# An antibody Fv against cell division protein ZapA

The target was cell division protein ZapA from Rikenellaceae, or possibly one domain of it: MAEEKVKINITIAGRNYPMTIDAAKEELYRVAAKRLNEKISEYTRIPKFDAQDRVAMAAFRYSMIALATEQQTSLGDQDIQELEKIEQRIRRYVKE

The starting heavy and light chains, each numbered sequentially, were: VH: EVQLQQSGPELVQPGASVKISCKTSGYYIYVLFMHWVKQSHGKSLEWIGGIDPLIDIISYKQSFKDKATLTVDKSSSTAYMELNSLTSEDSAVYYCATDNLRYWGQGTLVTVSA VL: DILLTQSPAILSVSPGERVSFSCRASQSVGKHLHWFQQRINGSPRLLIEYASNLASGIPSRFSGSGSGTDFTLTINSVESEDIADYYCQQLLNYPLTFGSGTKLEIK

Predicted structure:
């Protein structure tokens, strides 16, 4: 079954990017652009940053979020480590 | 999604300092821009400043730059605000808030005894 | 500093009524304006981000409109749980600034 396509314009940092995408994913694309533009706009409050700096810093922040999410995906090991820390605290409390 | 837990209420004397903590959960502290907001009795919300630990930028409202000091301890995922030289005008509830003020701590009441 | 003027200071309405809160900025903030609700003894709660976008978990009876200097928060059918103070806040420039608030009372 062929997916329905739609042509949309995505605006990032004041520039338009036409795209042809699966119609079912239109909201995902628009939310992603909205969040990116919000992060870029946060840096307008920092006077030393020009427009390129603001885009670069937004990209860096999302790269760090992606890395943190990857660490959370593998945090099954960290969840186990947290349970071990709680167990150790319970054992210390019981002995005291 | 993001939870911010602030330290408990403080009763302090004039001239003292107080350090309020704001512990983060659900987020990696390096990617949060942390703001601090004062709310005096009688309702005004007033932005104090913000700290971006990712790139080590701190911004203060001018009236607070000699009053407040913002820091982050990345190893404990905790942001701090220290208020110095306290007077009765500093008695207020203080909030930490992050992500363009989408998520707020529960507030910390600071009472400076006259 | 960008001054935000909220009017009126107090709104008193009956349950089910439509109510609107006004916020005016001393200079254009574009769409960089948030609306917050604060119930008694509570922390501020984001209702509307960027003038018109409903925040996550907020009932659809809340809406926002406006751009530039004039902004409106609307509750299309007020409920008793909406008793609170309402603040606008601009996020275009530092210092971030808040309006003085509008108290909503239910008759």
């Amino acid at each position: 079954m062929a997916e329905e396509k739609v042509k949309i314009n995505i605006t990032i940092a004041g520039r338009n990017y036409p795209m042809t995408i699966d119609a079912a994913k239109e909201e995902l694309y628009r939310v992603a652009a909205k969040r990116l533009n919000e992060k870029i706009s946060e840096y307008t409050r920092i006077p030393k940053f020009d427009a390129q700096d603001r885009v670069a810093m937004a990209a860096f922040r999302y790269s760090m979020i992606a890395l943190a999410t990857e660490q959370q995906t593998s945090l099954g090991d960290q969840d186990i480590q947290e349970l071990e820390k709680i167990e150790q605290r319970i054992r210390r409390y019981v002995k005291e | 999604e993001v939870q911010l837990q602030q330290s408990g209420p403080e009763l302090v004397q004039p001239g003292a300092s107080v350090k309020i903590s704001c512990k983060t959960s659900g987020y990696y502290i390096y990617v949060l821009f942390m703001h601090w907001v004062k709310q005096s009795h009688g309702k005004s919300l007033e932005w104090i400043g913000g700290i971006d630990p990712l790139i080590d930028i701190i911004s203060y409202k001018q009236s607070f730059k000699d009053k407040a000091t913002l820091t982050v301890d990345k190893s404990s995922s905790t942001a701090y605000m220290e208020l110095n030289s306290l007077t009765s005008e500093d008695s207020a509830v203080y909030y930490c808030a992050t992500d363009n003020l989408r998520y707020w701590g529960q507030g910390t009441l600071v009472t400076v005894s006259a | 500093d960008i001054l935000l003027t909220q009017s009126p200071a107090i709104l008193s309405v009956s349950p089910g009524e439509r109510v609107s809160f006004s916020c005016r900025a001393s200079q254009s903030v574009g769409k960089h304006l948030h609306w917050f609700q604060q119930r008694i003894n509570g922390s501020p709660r984001l209702l509307i981000e960027y003038a018109s976008n409903l925040a996550s978990g907020i009932p659809s009876r809340f809406s926002g409109s406006g751009s530039g200097t004039d902004f409106t928060l609307t509750i299309n059918s007020v409920e008793s749980e909406d008793i609170a103070d309402y603040y606008c806040q601009q996020l275009l420039n530092y210092p971030l600034t808040f309006g003085s608030g509008t108290k909503l009372e239910i008759k």

Every structure and every effect on binding described here was computed rather than measured.

Round 1. With heavy Tyr30→Phe, heavy Asp52→Thr and light Asn93→Gln, the predicted affinity trailed that of the starting design by a wide margin. Heavy Tyr30 and light Asn93 had only grazed the target, whereas Asp52, in CDR-H2, had made a hydrogen bond to the target's Tyr43 and a salt bridge to its Arg61. The variant had no reliable pose. We might suspect the lost charge, but three simultaneous changes could not establish that.

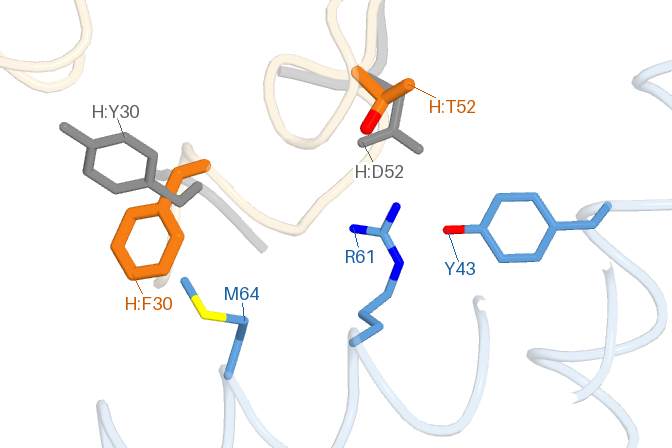
Heavy Tyr30→Phe and Asp52→Thr are overlaid on the earlier pose near target Tyr43, Arg61 and Met64, with old side chains gray, new ones orange and target residues blue. These views use one predicted model apiece and draw its polar contacts as dashes; the discussion ignores those that don't recur across predictions.

Round 2. For predicted binding, heavy Tyr30→Phe alone was inconsequential. Without its hydroxyl, this CDR-H1 ring went from brushing the target's Arg61 and Met64 to packing against Met64, and the pose shifted. Phenylalanine suits a methionine neighbor, but that brought no clear benefit, so we stayed with the starting design.

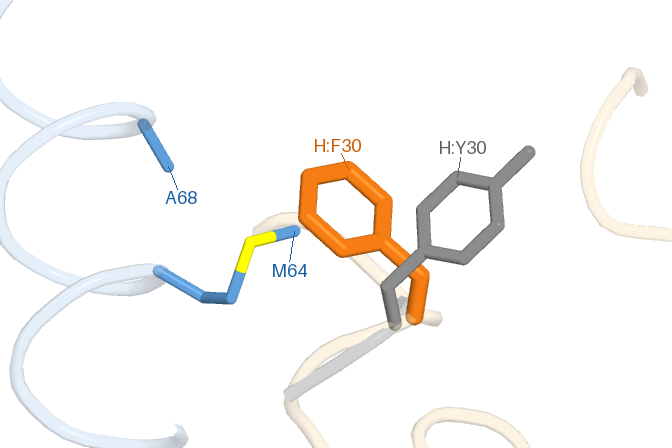
Heavy Tyr30→Phe is shown with target Met64 and Ala68.

Round 3. If heavy Val31→Ala were tested, it would be expected to come out level with the best design so far. Alanine kept the backbone hydrogen bond to the target's Arg61 and the packing on Ile65, but no longer reached Met64. Meanwhile, the backbone of heavy Tyr30 gained a hydrogen bond to Arg61. The changes may have balanced, and valine stayed.

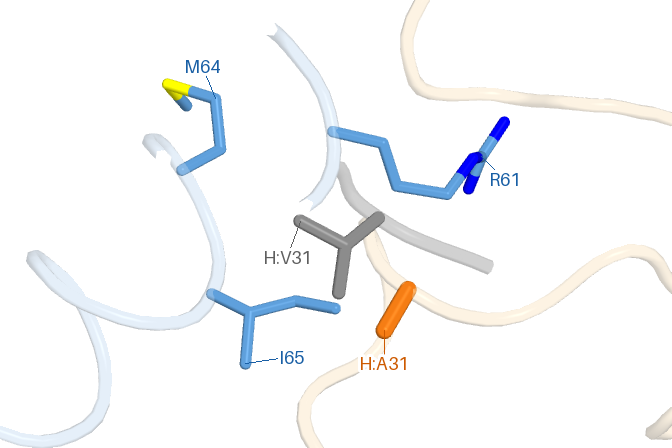
Heavy Val31→Ala is shown with target Arg61, Met64 and Ile65.

Round 4. The modelled affinity conferred by heavy Gly26→Glu, light Tyr50→Phe and light Leu91→Phe roughly equalled that of the best design so far. Heavy position 26 made no lasting contact either way, and light Phe50 lay against the target's Glu38 as tyrosine had. Light position 91 lost its backbone hydrogen bond to the target's Arg45. In the shifted pose, heavy Arg102 gained a salt bridge to the target's Glu42 and light His32 engaged its Ser41, while heavy Ile55 left its Tyr43. We kept none of this apparently even exchange.

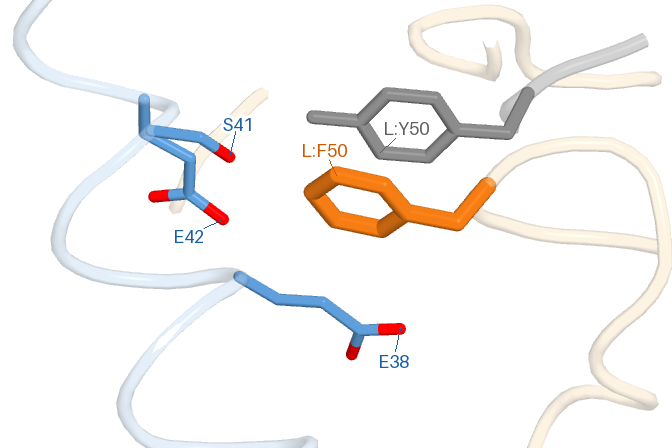
Light Tyr50→Phe is shown with target Glu38, Ser41 and Glu42.

Round 5. Light Glu49→Asp made no real difference to computed binding. The shorter acid at this framework position still paired with the target's Lys34 and still sat near the like charge of its Glu38. Both attraction and repulsion apparently survived, and glutamate stayed.

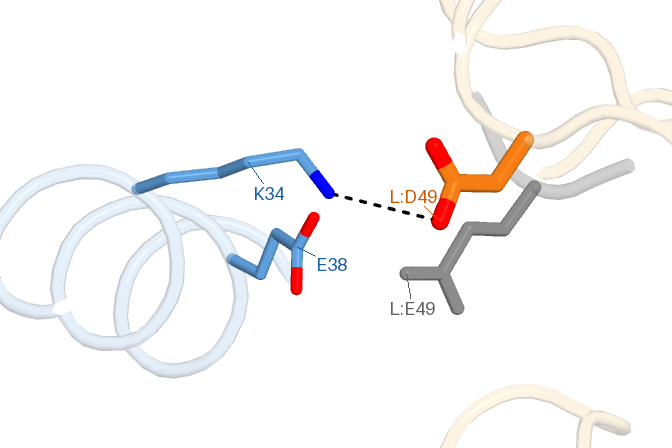
Light Glu49→Asp is shown with target Lys34 and Glu38.

Round 6. Heavy Asp52→Tyr, if tested, would be expected to finish far behind the best design so far. A bulky, neutral ring replaced the small acid that had linked the target's Tyr43 and Arg61, and no dependable pose emerged. This time position 52 alone was responsible, although size and charge had both changed.

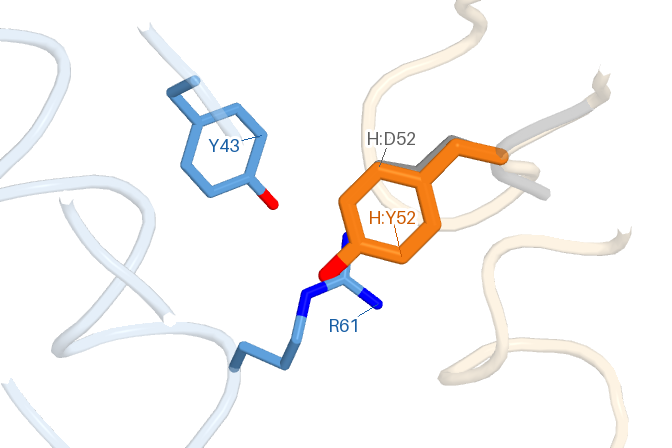
Heavy Asp52→Tyr is overlaid on the earlier pose beside target Tyr43 and Arg61.

Round 7. With heavy Asp52→Ile, the predicted affinity fell below that of the best design so far. Again the pose was uncertain. Isoleucine is smaller than tyrosine, but its side chain can neither hydrogen-bond to the target's Tyr43 nor pair with its Arg61. Bulk alone therefore seemed an unlikely explanation.

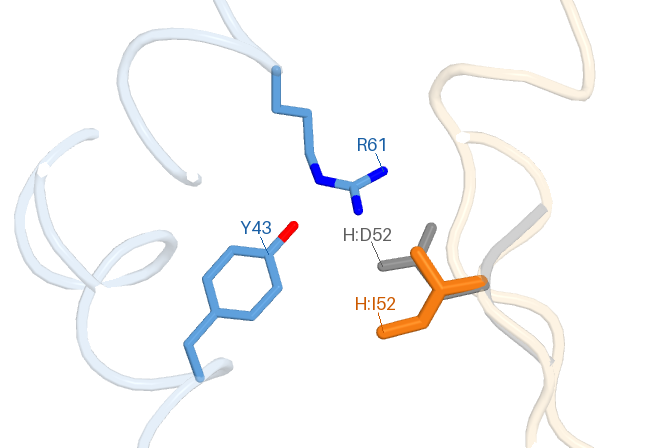
Heavy Asp52→Ile is overlaid on the earlier pose beside target Tyr43 and Arg61.

Round 8. For modelled binding, the light-chain combination Glu49→Gln, Leu91→His and Tyr94→Glu was harmful. It removed the charge that had paired with the target's Lys34 and altered two CDR-L3 residues at its Arg45, where Leu91 had supplied a backbone hydrogen bond and Tyr94 a packing surface. An acid near arginine might sound attractive, but the variant could not be placed with confidence, and we could not apportion the loss.

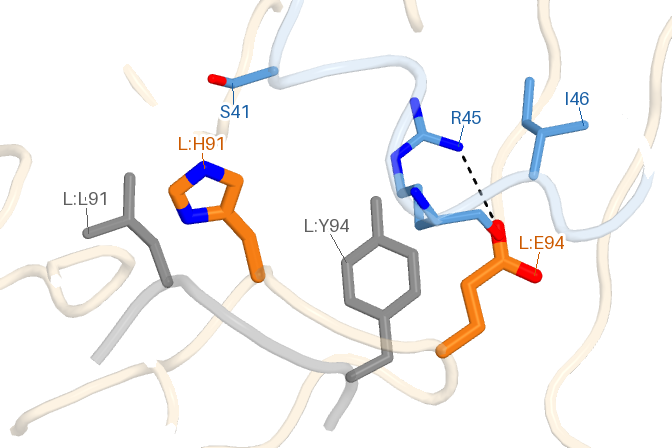
Light Tyr94→Glu and Leu91→His are shown with target Ser41, Arg45 and Ile46.

Round 9. A design with heavy Tyr28→Phe, heavy Asp52→Glu and light Tyr94→Arg would be expected to test far behind the best design so far. Heavy Tyr28 had rested on the target's Ala68, and light Tyr94 on its Arg45. No trustworthy pose was found. Arginine might repel Arg45, and glutamate might be too long to link the target's Tyr43 and Arg61, but neither idea was tested separately.

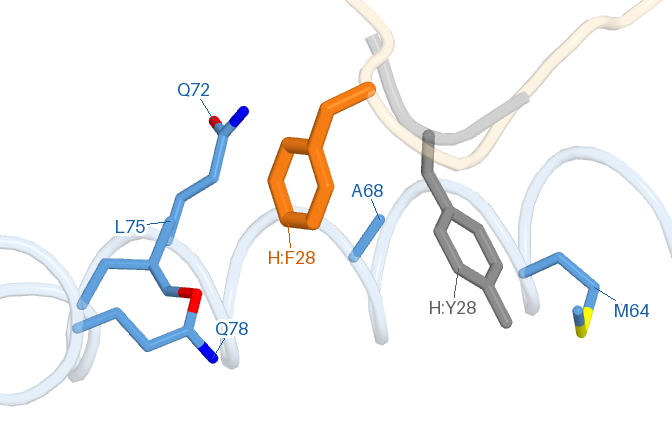
Heavy Tyr28→Phe is overlaid on the earlier pose near target Met64, Ala68 and Gln72.

Round 10. The computed affinity conferred by heavy Asn100→Asp, heavy Arg102→Asn and light Leu91→Trp trailed that of the best design so far. In CDR-H3, Asn100 had hydrogen-bonded to the target's Glu42 and Arg45, and Arg102 had paired with its Glu38. Making this loop more negative beside two glutamates was plausibly unfavorable. However, the tryptophan also added bulk near Arg45, and without a reliable pose the cause stayed open.

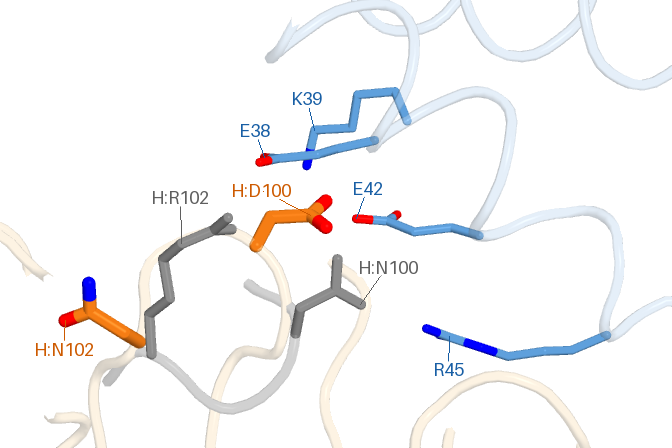
Heavy Asn100→Asp and Arg102→Asn are overlaid on the earlier pose near target Glu38, Lys39, Glu42 and Arg45.

Round 11. For predicted binding, heavy Tyr30→Phe, heavy Ile55→Tyr and light Asn93→Glu together were beneficial. The pose shifted, with heavy Phe30 against the target's Met64 and light Glu93 still only skimming its Arg45. In CDR-H2, Tyr55 kept isoleucine's packing on the target's Tyr43 and Met57, exchanged Phe49 for Phe60, and added a hydrogen bond to the Met57 backbone. A ring with a polar tip seemed well suited to that patch, although its contribution was never isolated. We carried all three substitutions forward.

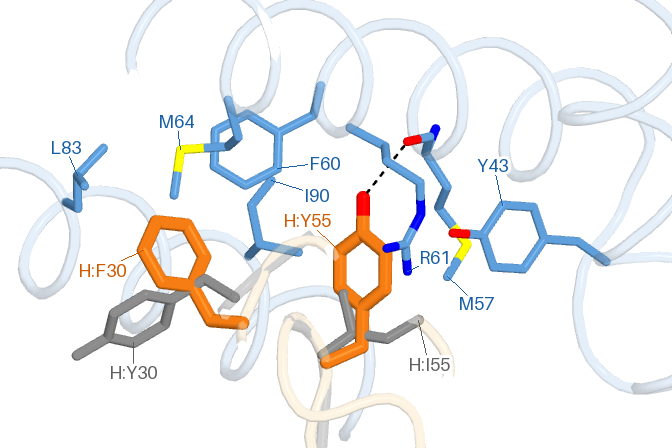
Heavy Ile55→Tyr and Tyr30→Phe are shown with target Tyr43, Met57, Phe60, Arg61 and Met64, with the old binder overlaid on the new pose.

Round 12. If heavy Val31→Ala were tested on this background, it would be expected to come out ahead of the best design so far. As in round 3, alanine kept its contacts with the target's Arg61 and Ile65 and gave up Met64, so the contacts did not explain the different outcome. Perhaps, with heavy Phe30 now covering Met64, valine's bulk was no longer useful. We kept alanine.

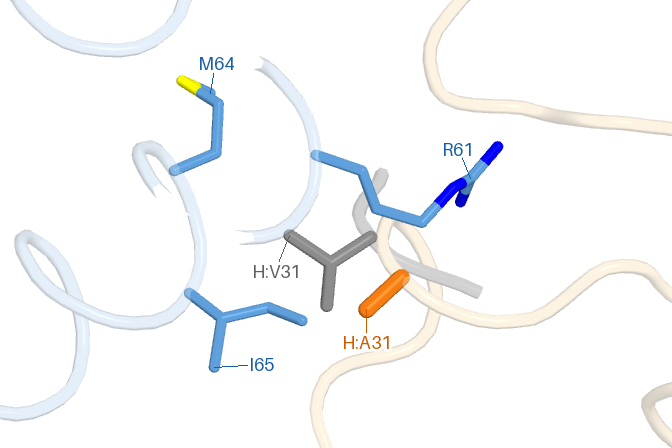
Heavy Val31→Ala is shown with target Arg61, Met64 and Ile65.

Round 13. The predicted affinity conferred by heavy Leu32→Asn greatly exceeded that of the best design so far. Leucine had made only glancing contact with the target's Arg61, whereas asparagine hydrogen-bonded to its Lys39. Next door, heavy Phe33 gained packing on the target's Ile46. An amide probably suited these charged surroundings better than a hydrocarbon, enough to outweigh heavy Asp99 now lying near the like charge of the target's Glu38. This became the best design so far.

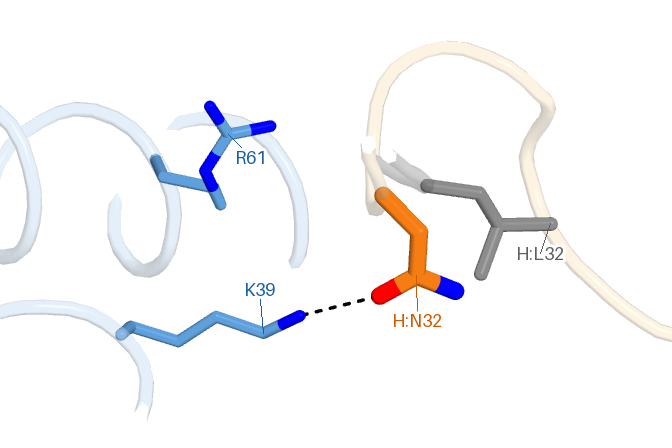
Heavy Leu32→Asn is shown with target Lys39 and Arg61.

Round 14. For modelled binding, heavy Asn100→Lys was very harmful. Asparagine had by now been hydrogen-bonding to the target's Glu38, Glu42 and Arg45. Lysine formed a salt bridge with Glu42 and reached the Glu38 backbone, but lost Arg45. Elsewhere, the backbone of heavy Ala31 switched from the target's Arg61 to its Lys39, and heavy Phe33 left its Ile46. A compact amide, both donor and acceptor, apparently served this mixed-charge patch better than a long cation, so asparagine stayed.

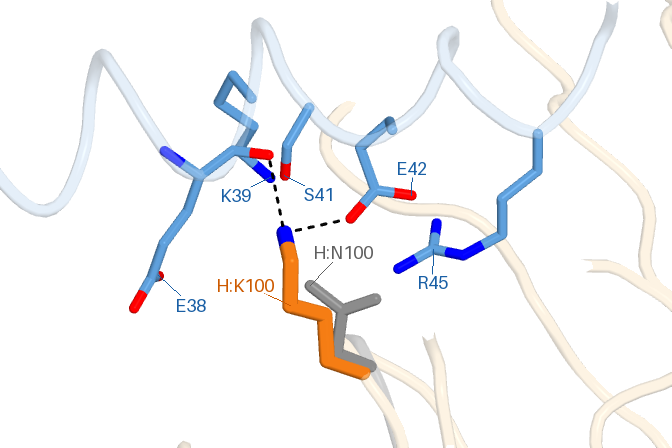
Heavy Asn100→Lys is shown with target Glu38, Lys39, Glu42 and Arg45.

Round 15. Heavy Asp52→Val, if tested, would be expected to land far behind the best design so far. Valine made no sustained contact with the target, and the pose shifted. Heavy Tyr55 and Asn32 picked up hydrogen bonds to the target's Tyr43 and Arg61, respectively, but nothing replaced the salt bridge. Heavy Tyr28 also lost its hold on the target's Ala68 and Thr69. We inferred that Asp52 helped seat the wider interface, and retained it.

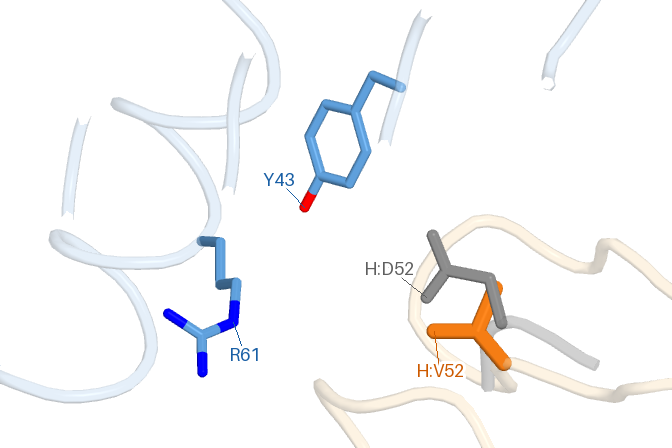
Heavy Asp52→Val is shown with target Tyr43 and Arg61.

The best design overall came from round 13 and carried heavy Tyr30→Phe, Val31→Ala, Leu32→Asn and Ile55→Tyr, plus light Asn93→Glu. It had a confidently modelled interface and was predicted to bind far better than the start.

Its sequences were: VH: EVQLQQSGPELVQPGASVKISCKTSGYYIFANFMHWVKQSHGKSLEWIGGIDPLYDIISYKQSFKDKATLTVDKSSSTAYMELNSLTSEDSAVYYCATDNLRYWGQGTLVTVSA VL: DILLTQSPAILSVSPGERVSFSCRASQSVGKHLHWFQQRINGSPRLLIEYASNLASGIPSRFSGSGSGTDFTLTINSVESEDIADYYCQQLLEYPLTFGSGTKLEIK

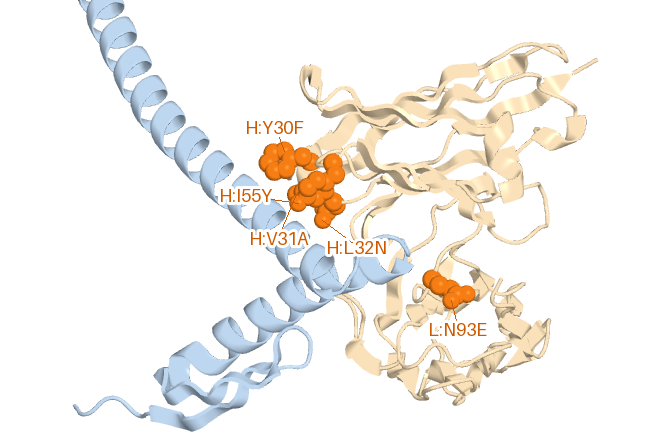
The final complex is shown with the target pale blue, the binder pale orange and the side chains that differ from the start as orange spheres.

So what did this target want? Above all, the predictions favored aspartate at heavy 52, linking the target's Tyr43 and Arg61. They also favored compact amides at heavy 32, facing the target's Lys39, and heavy 100, among its Glu38, Glu42 and Arg45.

Along the target's helical surface from Met57 to Ala68, the preferred design placed aromatic rings at heavy 28, 30 and 55 and leucine at heavy 54, with alanine at heavy 31 helping only after the neighboring changes. Heavy Phe33 covered the target's Ile46. Heavy Asp99, heavy Arg102 and light Glu49 complemented the target's Lys39, Glu38 and Lys34, respectively, while light Leu91 and Tyr94 held its Arg45, though their individual importance was not established.

The predictions argued against hydrophobic or aromatic replacements at heavy 52, against lysine at heavy 100, and against trading a network of hydrogen bonds for a new salt bridge.